# Tuning a minibinder against a ricin B lectin domain

A methionine sits at the very start of the target chain, and its flexible, oily side chain is part of a binding site made mostly of strands, with loops at the edges. The target is a ricin B lectin domain-containing protein from Roseimaritima, possibly just one domain of it. The binder is a helical miniprotein of 84 residues.

Target sequence: MRIVILCPDGEHYVGAQENGLLYAQPTSARCWEKFQLEELSDGRFALKTIECHPLPNQYVRAEAGGGGNLIADRTQPDEHEKFTLESLPEGRLAIRTVNDLYWRADQSGGGALDCGATVPDAWEAFTIQLV

Starting binder: MSPRELAREQAENATEEEIEEELDRLAESIERMSEAELGDLMAFLLHLYLLVKGKFSPELSERVAEVFGEATRQYERERERRRQ

This is the structural model for those sequences.
Amino acid sequence: MRIVILCPDGEHYVGAQENGLLYAQPTSARCWEKFQLEELSDGRFALKTIECHPLPNQYVRAEAGGGGNLIADRTQPDEHEKFTLESLPEGRLAIRTVNDLYWRADQSGGGALDCGATVPDAWEAFTIQLV
Amino acid sequence: MSPRELAREQAENATEEEIEEELDRLAESIERMSEAELGDLMAFLLHLYLLVKGKFSPELSERVAEVFGEATRQYERERERRRQ
């Protein structure tokens, strides 16, 4: 399933930069902001860059399994590339790493993106859209 | 019940025909949904797509994706209206 990930502010998208580092600054969804979402056999999910990205078909990895950056640099999903989608109100989704830390868009979007949040609050409430 | 739990219940307990009928009902309702209701619908359809793909016919997963796209476009219209 090809998706985009809208930041909590409803204005910015998650993207993978040319070097694979994820960020939350883009205001439109082009090649770098589109991901393939895959369900894994254990019910967790993986995300990978699409063919038109400079680094195509790379799985998003949480540094140290959580707490650091998100980087699209893996050819196969191992533990650090496996995420849980957790339901929040109004159809928002928190994205949880293997070490139970959450994706977080600083200032709800337009700033830093990391996976170091301990609880899912406003900055961790993403929207997933089909493209 | 969360959108994920609702989608799992549908995928586990409904026939393909029952799911398609529910999708038709949801699609008919999209134009009247609030932004919050559309958000919930989109989360439901996301999970439903992942659960039905490979279990039922490809036509069903295509129908889920179609309704999800309709909900997404209406969601974007509601966001744009609120900004103005």

At the outset, the binder's helices 3 and 4 make most of the contacts, with a small contribution from helix 1. Each round mutates the working design, the best so far, and is judged against it. Every structure and outcome here comes from a computer model, and none has been measured.

## Round 1: A36N + H47F

What happens with A36N + H47F, both in helix 3? Predicted affinity falls sharply. The binder's Ala36 originally rests on the target's Glu90, and its His47 on the target's Leu85. With a polar amide at one position and a larger, nonpolar ring at the other, the binder has no reliable placement. Either mutation could be responsible, and both are dropped.

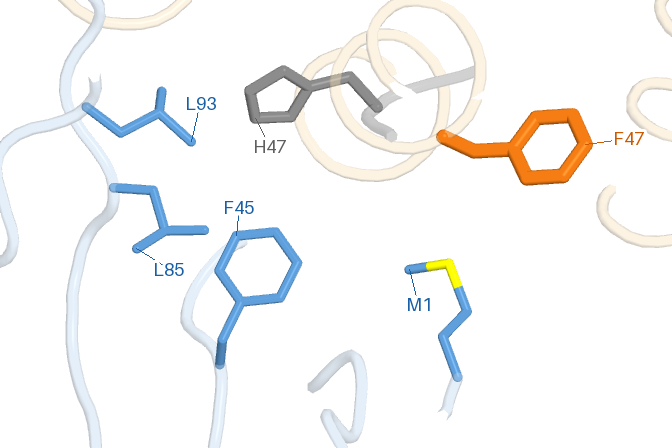
H47F near the target's Met1, Phe45, Leu85 and Leu93, with the old side chain gray, the new one orange and target residues blue. The close-ups each come from a single predicted structure, whose polar contacts are dashed; only those that persist from model to model count as bonds in the text.

## Round 2: M42Q

Can glutamine replace methionine in helix 3, as M42Q? The mutation is predicted to be strongly deleterious. The binder's Met42 lies against the target's Gln129, whereas the variant yields no trustworthy complex. Glutamine is similar in length but ends in a polar amide, so something particular to the methionine side chain seems to matter. The starting design stays.

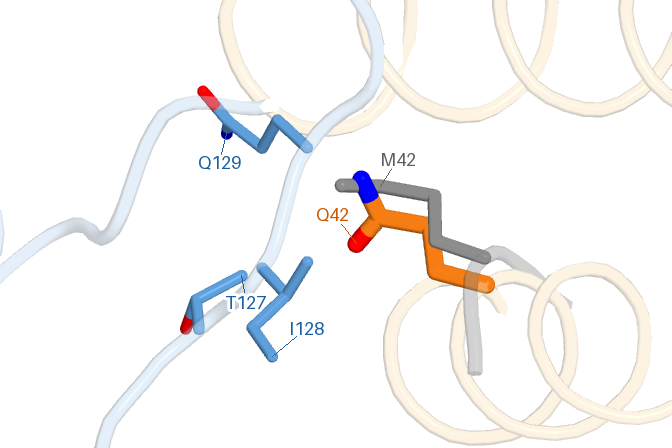
M42Q beside the target's Thr127, Ile128 and Gln129.

## Round 3: R4E + G39Q

How does the binder fare with R4E + G39Q? It is predicted to bind much more tightly, and this becomes the working design. In helix 1, Arg4 hydrogen-bonds to the backbone of the target's Leu85; Glu4 instead makes backbone hydrogen bonds with the target's Ser87. In helix 3, Gly39 only grazes the target, but Gln39 reaches far enough to lie on its Gly91 and hydrogen-bond to its Thr127.

Neighbors adjust too. The binder's Ala43, Leu46 and His47 pick up the target's Leu93, Leu85 and Ser87, respectively, while packing on the target's Glu90 is lost, as is the contact from Leu46 to its Met1. The credit belongs to the pair.

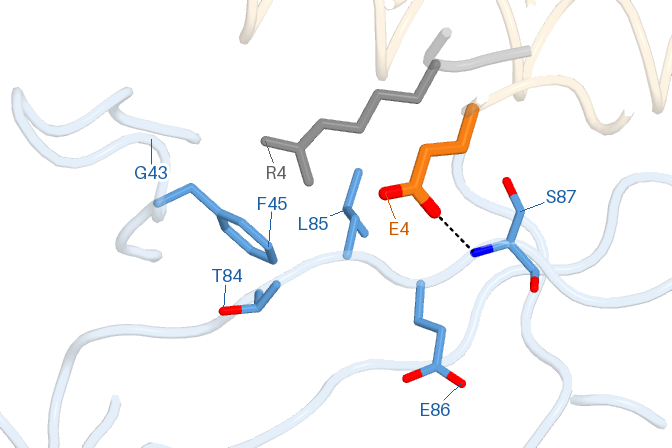
R4E beside the target's Leu85, Glu86 and Ser87.

## Round 4: M42Q

What does M42Q do in this new background? It is predicted to destabilize the complex severely, again leaving no dependable binding geometry. Here the binder's Met42 merely brushes the target's Thr127, Ile128 and Gln129, so direct contacts do not explain the loss. Methionine may help hold the binder's own helices in position, and it is retained.

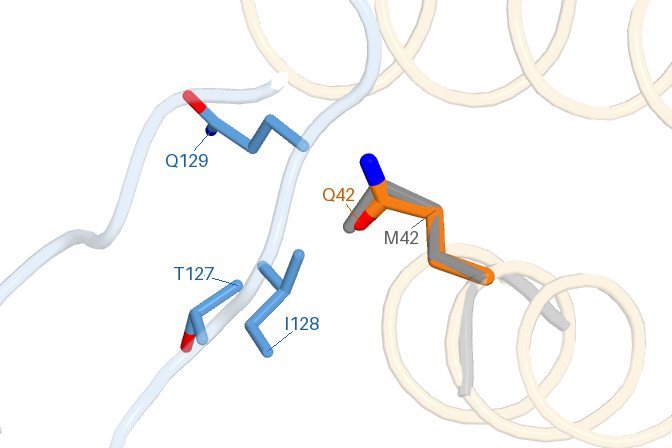
M42Q laid onto the earlier design's pose, near the target's Thr127, Ile128 and Gln129.

## Round 5: Y49K

What comes of Y49K, a positive charge in helix 3? Predicted affinity drops steeply. The binder's Tyr49 covers the target's Met1, an aromatic ring against a nonpolar chain. Lys49 forms a salt bridge with the target's Glu39, but the binder docks differently. The charge pair apparently cannot make up for the original fit, so tyrosine stays.

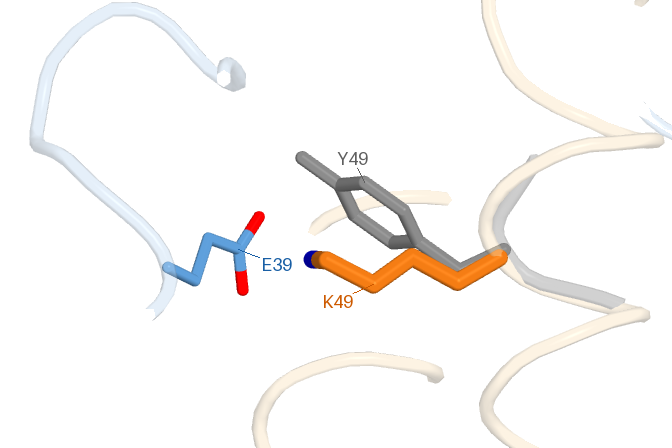
Y49K and the target's Glu39, with the old binder laid onto the new pose.

## Round 6: L46M

Is one hydrophobic residue as good as another in L46M? This helix 3 swap is predicted to be highly damaging and is discarded. The binder's Leu46 sits on the target's Leu85 and Ile128, and Met46 keeps both while adding Leu93. However, the binder's Ala43 loses Leu93, and its Glu4 trades backbone hydrogen bonds for other contacts with the target's Ser87. Leucine's compact, branched shape may seat the helix better.

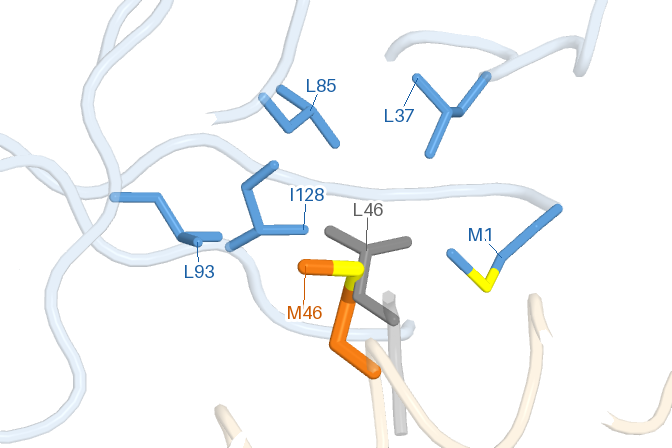
L46M among the target's Leu85, Leu93 and Ile128.

## Round 7: L46W + L50M

How about L46W + L50M, a turn apart in helix 3? The variant is predicted to bind far more weakly, and the model cannot place it with confidence. The binder's Leu46 and Leu50 normally share the target's Leu85, with Leu50 also meeting its Glu39 and Phe45. A bulky indole and a longer chain may fit this patch poorly, though their effects cannot be separated. Both leucines remain.

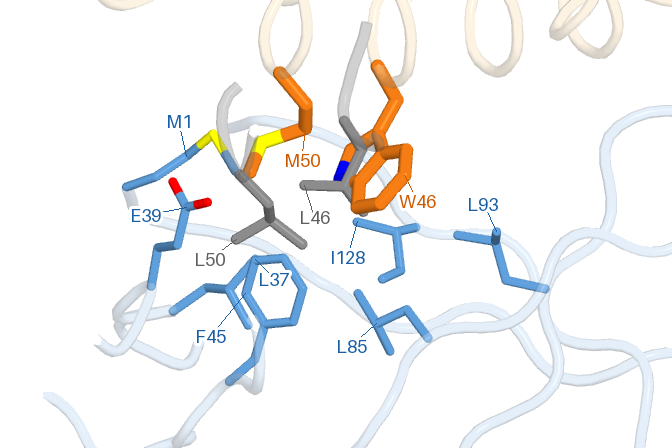
L46W + L50M facing the target's Glu39, Phe45, Leu85 and Ile128.

## Round 8: Q39E + L50A

What follows from Q39E + L50A in helix 3? The pair is predicted to be severely deleterious and is set aside. No convincing complex emerges. Glutamate at binder position 39 replaces the amide that bonds to the target's Thr127 with a negative charge, while alanine removes most of the side chain covering the target's Phe45 and Leu85. Either could plausibly undo the fit.

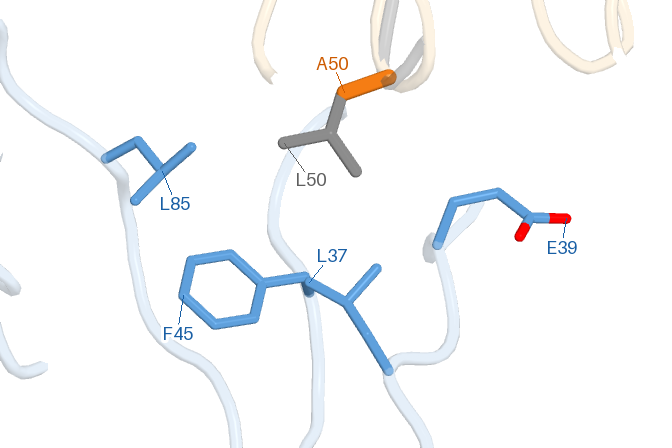
L50A laid onto the earlier design's pose, near the target's Glu39, Phe45 and Leu85.

## Round 9: E76Y

What does an aromatic ring do in helix 4, through E76Y? Predicted affinity falls, though less than in the earlier losses. The binder's Glu76 hydrogen-bonds to the target's Gln129. Tyr76 keeps that partner, packs against it and also bonds to the target's Tyr13, while the binder's Gln39 gains contacts. These additions do not account for the decline, a reminder that a busier interface can still rank lower. Glutamate is kept.

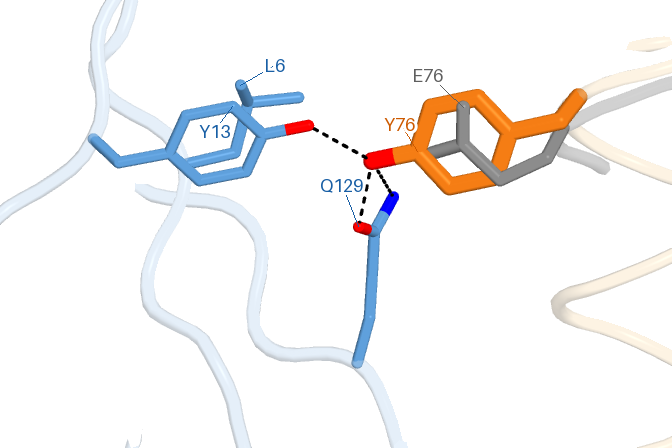
E76Y with the target's Leu6, Tyr13 and Gln129.

## Round 10: D40N + L50V

Where does D40N + L50V in helix 3 lead? It is predicted to destabilize the complex greatly. The binder's Asp40 hydrogen-bonds to the backbone of the target's Gly91, but neutral Asn40 finds no lasting partner. The shorter Val50 leaves the target's Glu39 and Phase45-side contacts for Glu86 and Ser87, keeping Leu85. The binder's Glu4 also loses its backbone bonds, and its Ala43 loses the target's Leu93. This suggests a shifted binder, and neither mutation is adopted.

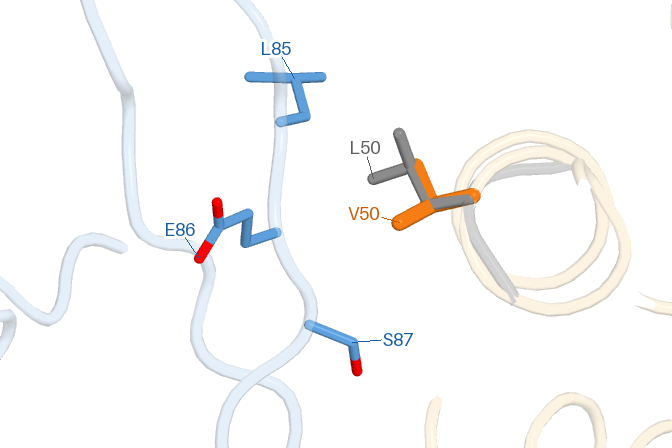
L50V near the target's Leu85, Glu86 and Ser87, with the old binder laid onto the new pose.

## Round 11: K53R + R83Y

What is the effect of K53R + R83Y? The binder is predicted to bind much more weakly. In the loop after helix 3, Lys53 forms a salt bridge with the target's Glu39, which Arg53 fails to sustain despite having the same charge. At the end of helix 4, Arg83 hydrogen-bonds to the backbone of the target's Gly10, whereas Tyr83 just skims its Glu11. Losing these polar links may explain the drop, although the binder's Glu4 and Ala43 lose contacts too. Both mutations are rejected.

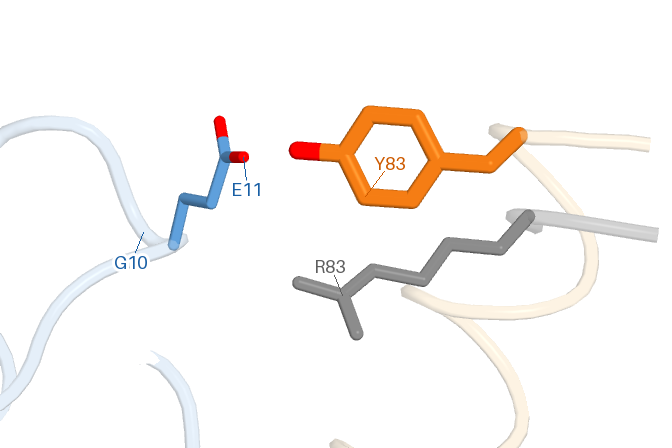
R83Y beside the target's Gly10 and Glu11.

## Round 12: M42E + R79N

How does M42E + R79N turn out? It is predicted to be very damaging, with no credible docking, so the working design stands. In helix 4, the binder's Arg79 hydrogen-bonds to the backbone of the target's Gly10, a distance asparagine may be too short to span. The charge at binder position 42 could be enough to cause the loss, given the glutamine results, so this says little about R79N alone.

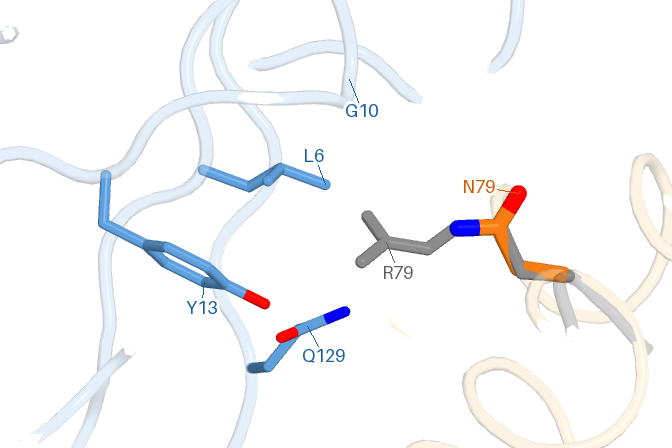
R79N laid onto the earlier design's pose, near the target's Leu6, Gly10 and Tyr13.

## Round 13: A43V

What does the slightly larger side chain of A43V do in helix 3? Predicted affinity plunges, and alanine stays. Val43 touches the target's Gly91 and Leu93 just as Ala43 does, but elsewhere the binder's Leu50 loses the target's Phase45 and its Glu4 loses the backbone bonds to Ser87. The target's glycine probably lets the helix come very close, and valine's branching may pry it away.

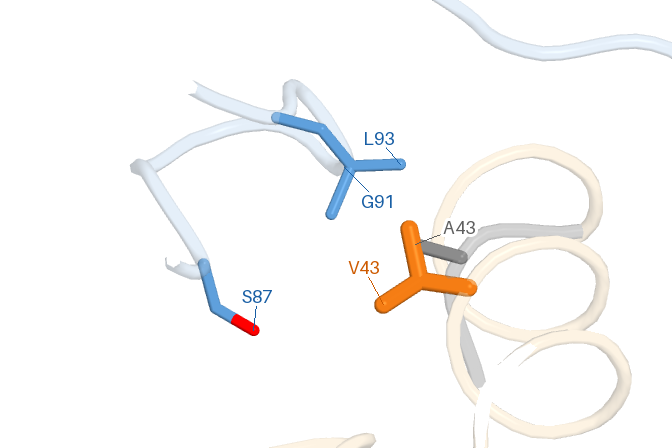
A43V against the target's Ser87, Gly91 and Leu93.

## Round 14: D40E + H47M

What do D40E + H47M bring to helix 3? Together they are predicted to be beneficial, and both enter the working design. The binder's Glu40 keeps the bond to the backbone of the target's Gly91, and its longer chain packs on Glu90 and Gly91. Met47 gives up histidine's hydrogen bond to the target's Ser87 but lies along Leu85, Glu86, Ser87 and Leu93. A flexible chain may follow this strand better than a rigid ring, though neither mutation is tested alone.

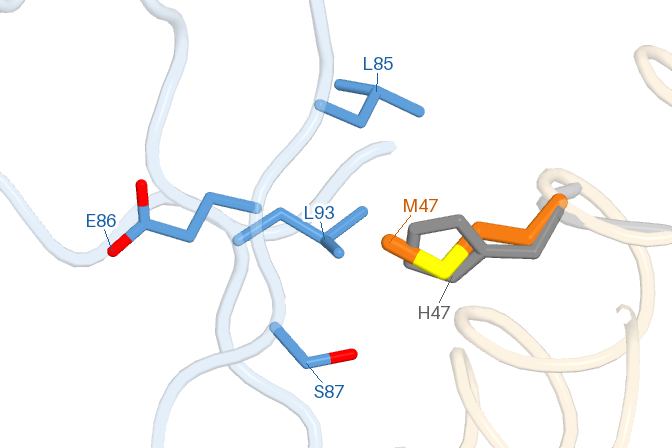
H47M along the target's Leu85, Glu86, Ser87 and Leu93.

## Round 15: M42L

Can leucine stand in for methionine, as M42L? Predicted affinity falls a long way, and the binder has no settled placement. Its Met42 still only brushes the target's Thr127, Ile128 and Gln129, so the contacts offer little explanation. Since leucine fares poorly alongside the polar replacements, the position may need a chain that is both nonpolar and unbranched. Methionine remains.

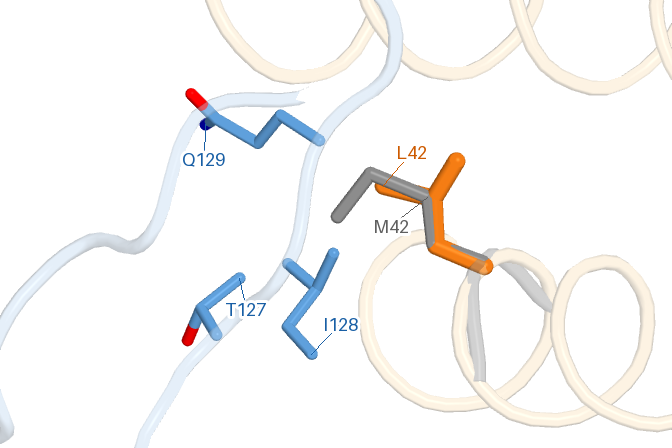
M42L laid onto the earlier design's pose, near the target's Thr127, Ile128 and Gln129.

## Round 16: T72S

What happens when T72S removes a methyl group from helix 4? The mutation is predicted to stabilize the complex and is carried forward. Like Thr72, the binder's Ser72 packs on the target's Gln129 and hydrogen-bonds to the backbone of Leu130, but it also packs on Leu130. The binder's Met42 now rests on Gln129, and its Arg79 gains the target's Leu6 and Tyr13. The smaller side chain seems to let the helix settle closer.

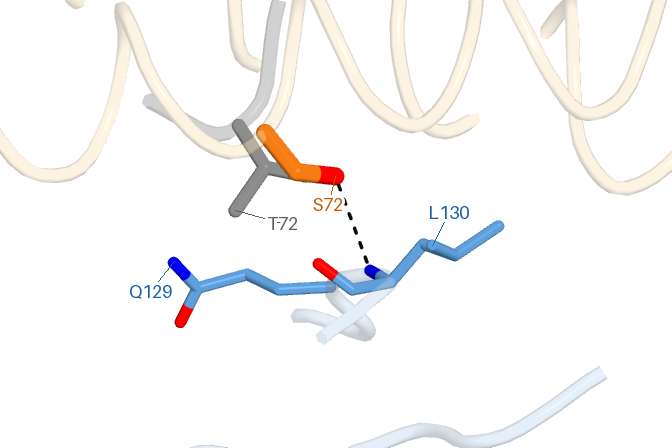
T72S beside the target's Gln129 and Leu130.

## The resulting design

The best design overall carries R4E + G39Q + D40E + H47M + T72S. It is predicted to bind far more tightly than the starting binder, with a confidently modelled interface.

Final binder: MSPEELAREQAENATEEEIEEELDRLAESIERMSEAELQELMAFLLMLYLLVKGKFSPELSERVAEVFGEASRQYERERERRRQ

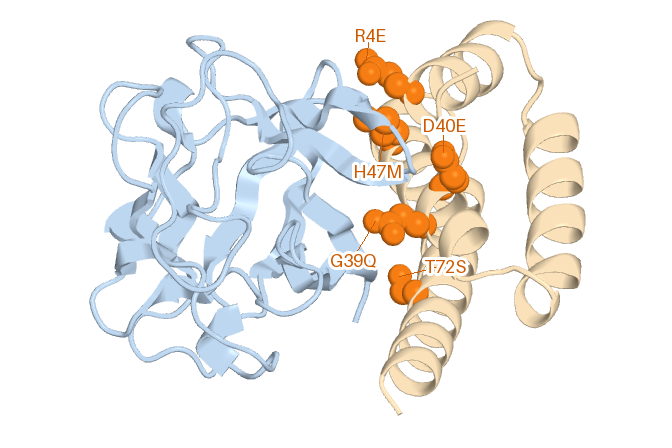
The whole final complex, with the target pale blue, the binder pale orange and side chains that differ from the start as orange spheres.

## What this target wants

The predictions favor a closely fitted nonpolar center. Binder positions 46 and 50 suit leucines, covering the target's Phe45, Leu85 and Ile128, with a small alanine at 43 over the target's Gly91 and a flexible methionine at 47. The binder's aromatic Tyr49 and Phe68 cover the target's Met1, and position 42 favors methionine despite its light contact.

Around that center, the model prefers polar side chains with the reach to meet their partners. The binder's Glu4, Gln39 and Glu40, each introduced as part of a pair, bond to the target's Ser87, Thr127 and Gly91, and its Lys53 pairs with the target's Glu39. Along helix 4, small Ser72 and acidic Glu76 meet the target's Leu130 and Gln129, while Arg79 and Arg83 reach its Gly10 and Glu11.

The predictions argue against extra bulk at binder position 43, replacing Met42 or Leu46, and trading Tyr49 for a charge or Glu76 for a ring. Even a conservative swap, or one that adds contacts, can lower predicted affinity, so each mutation is best judged by the fit of the whole interface.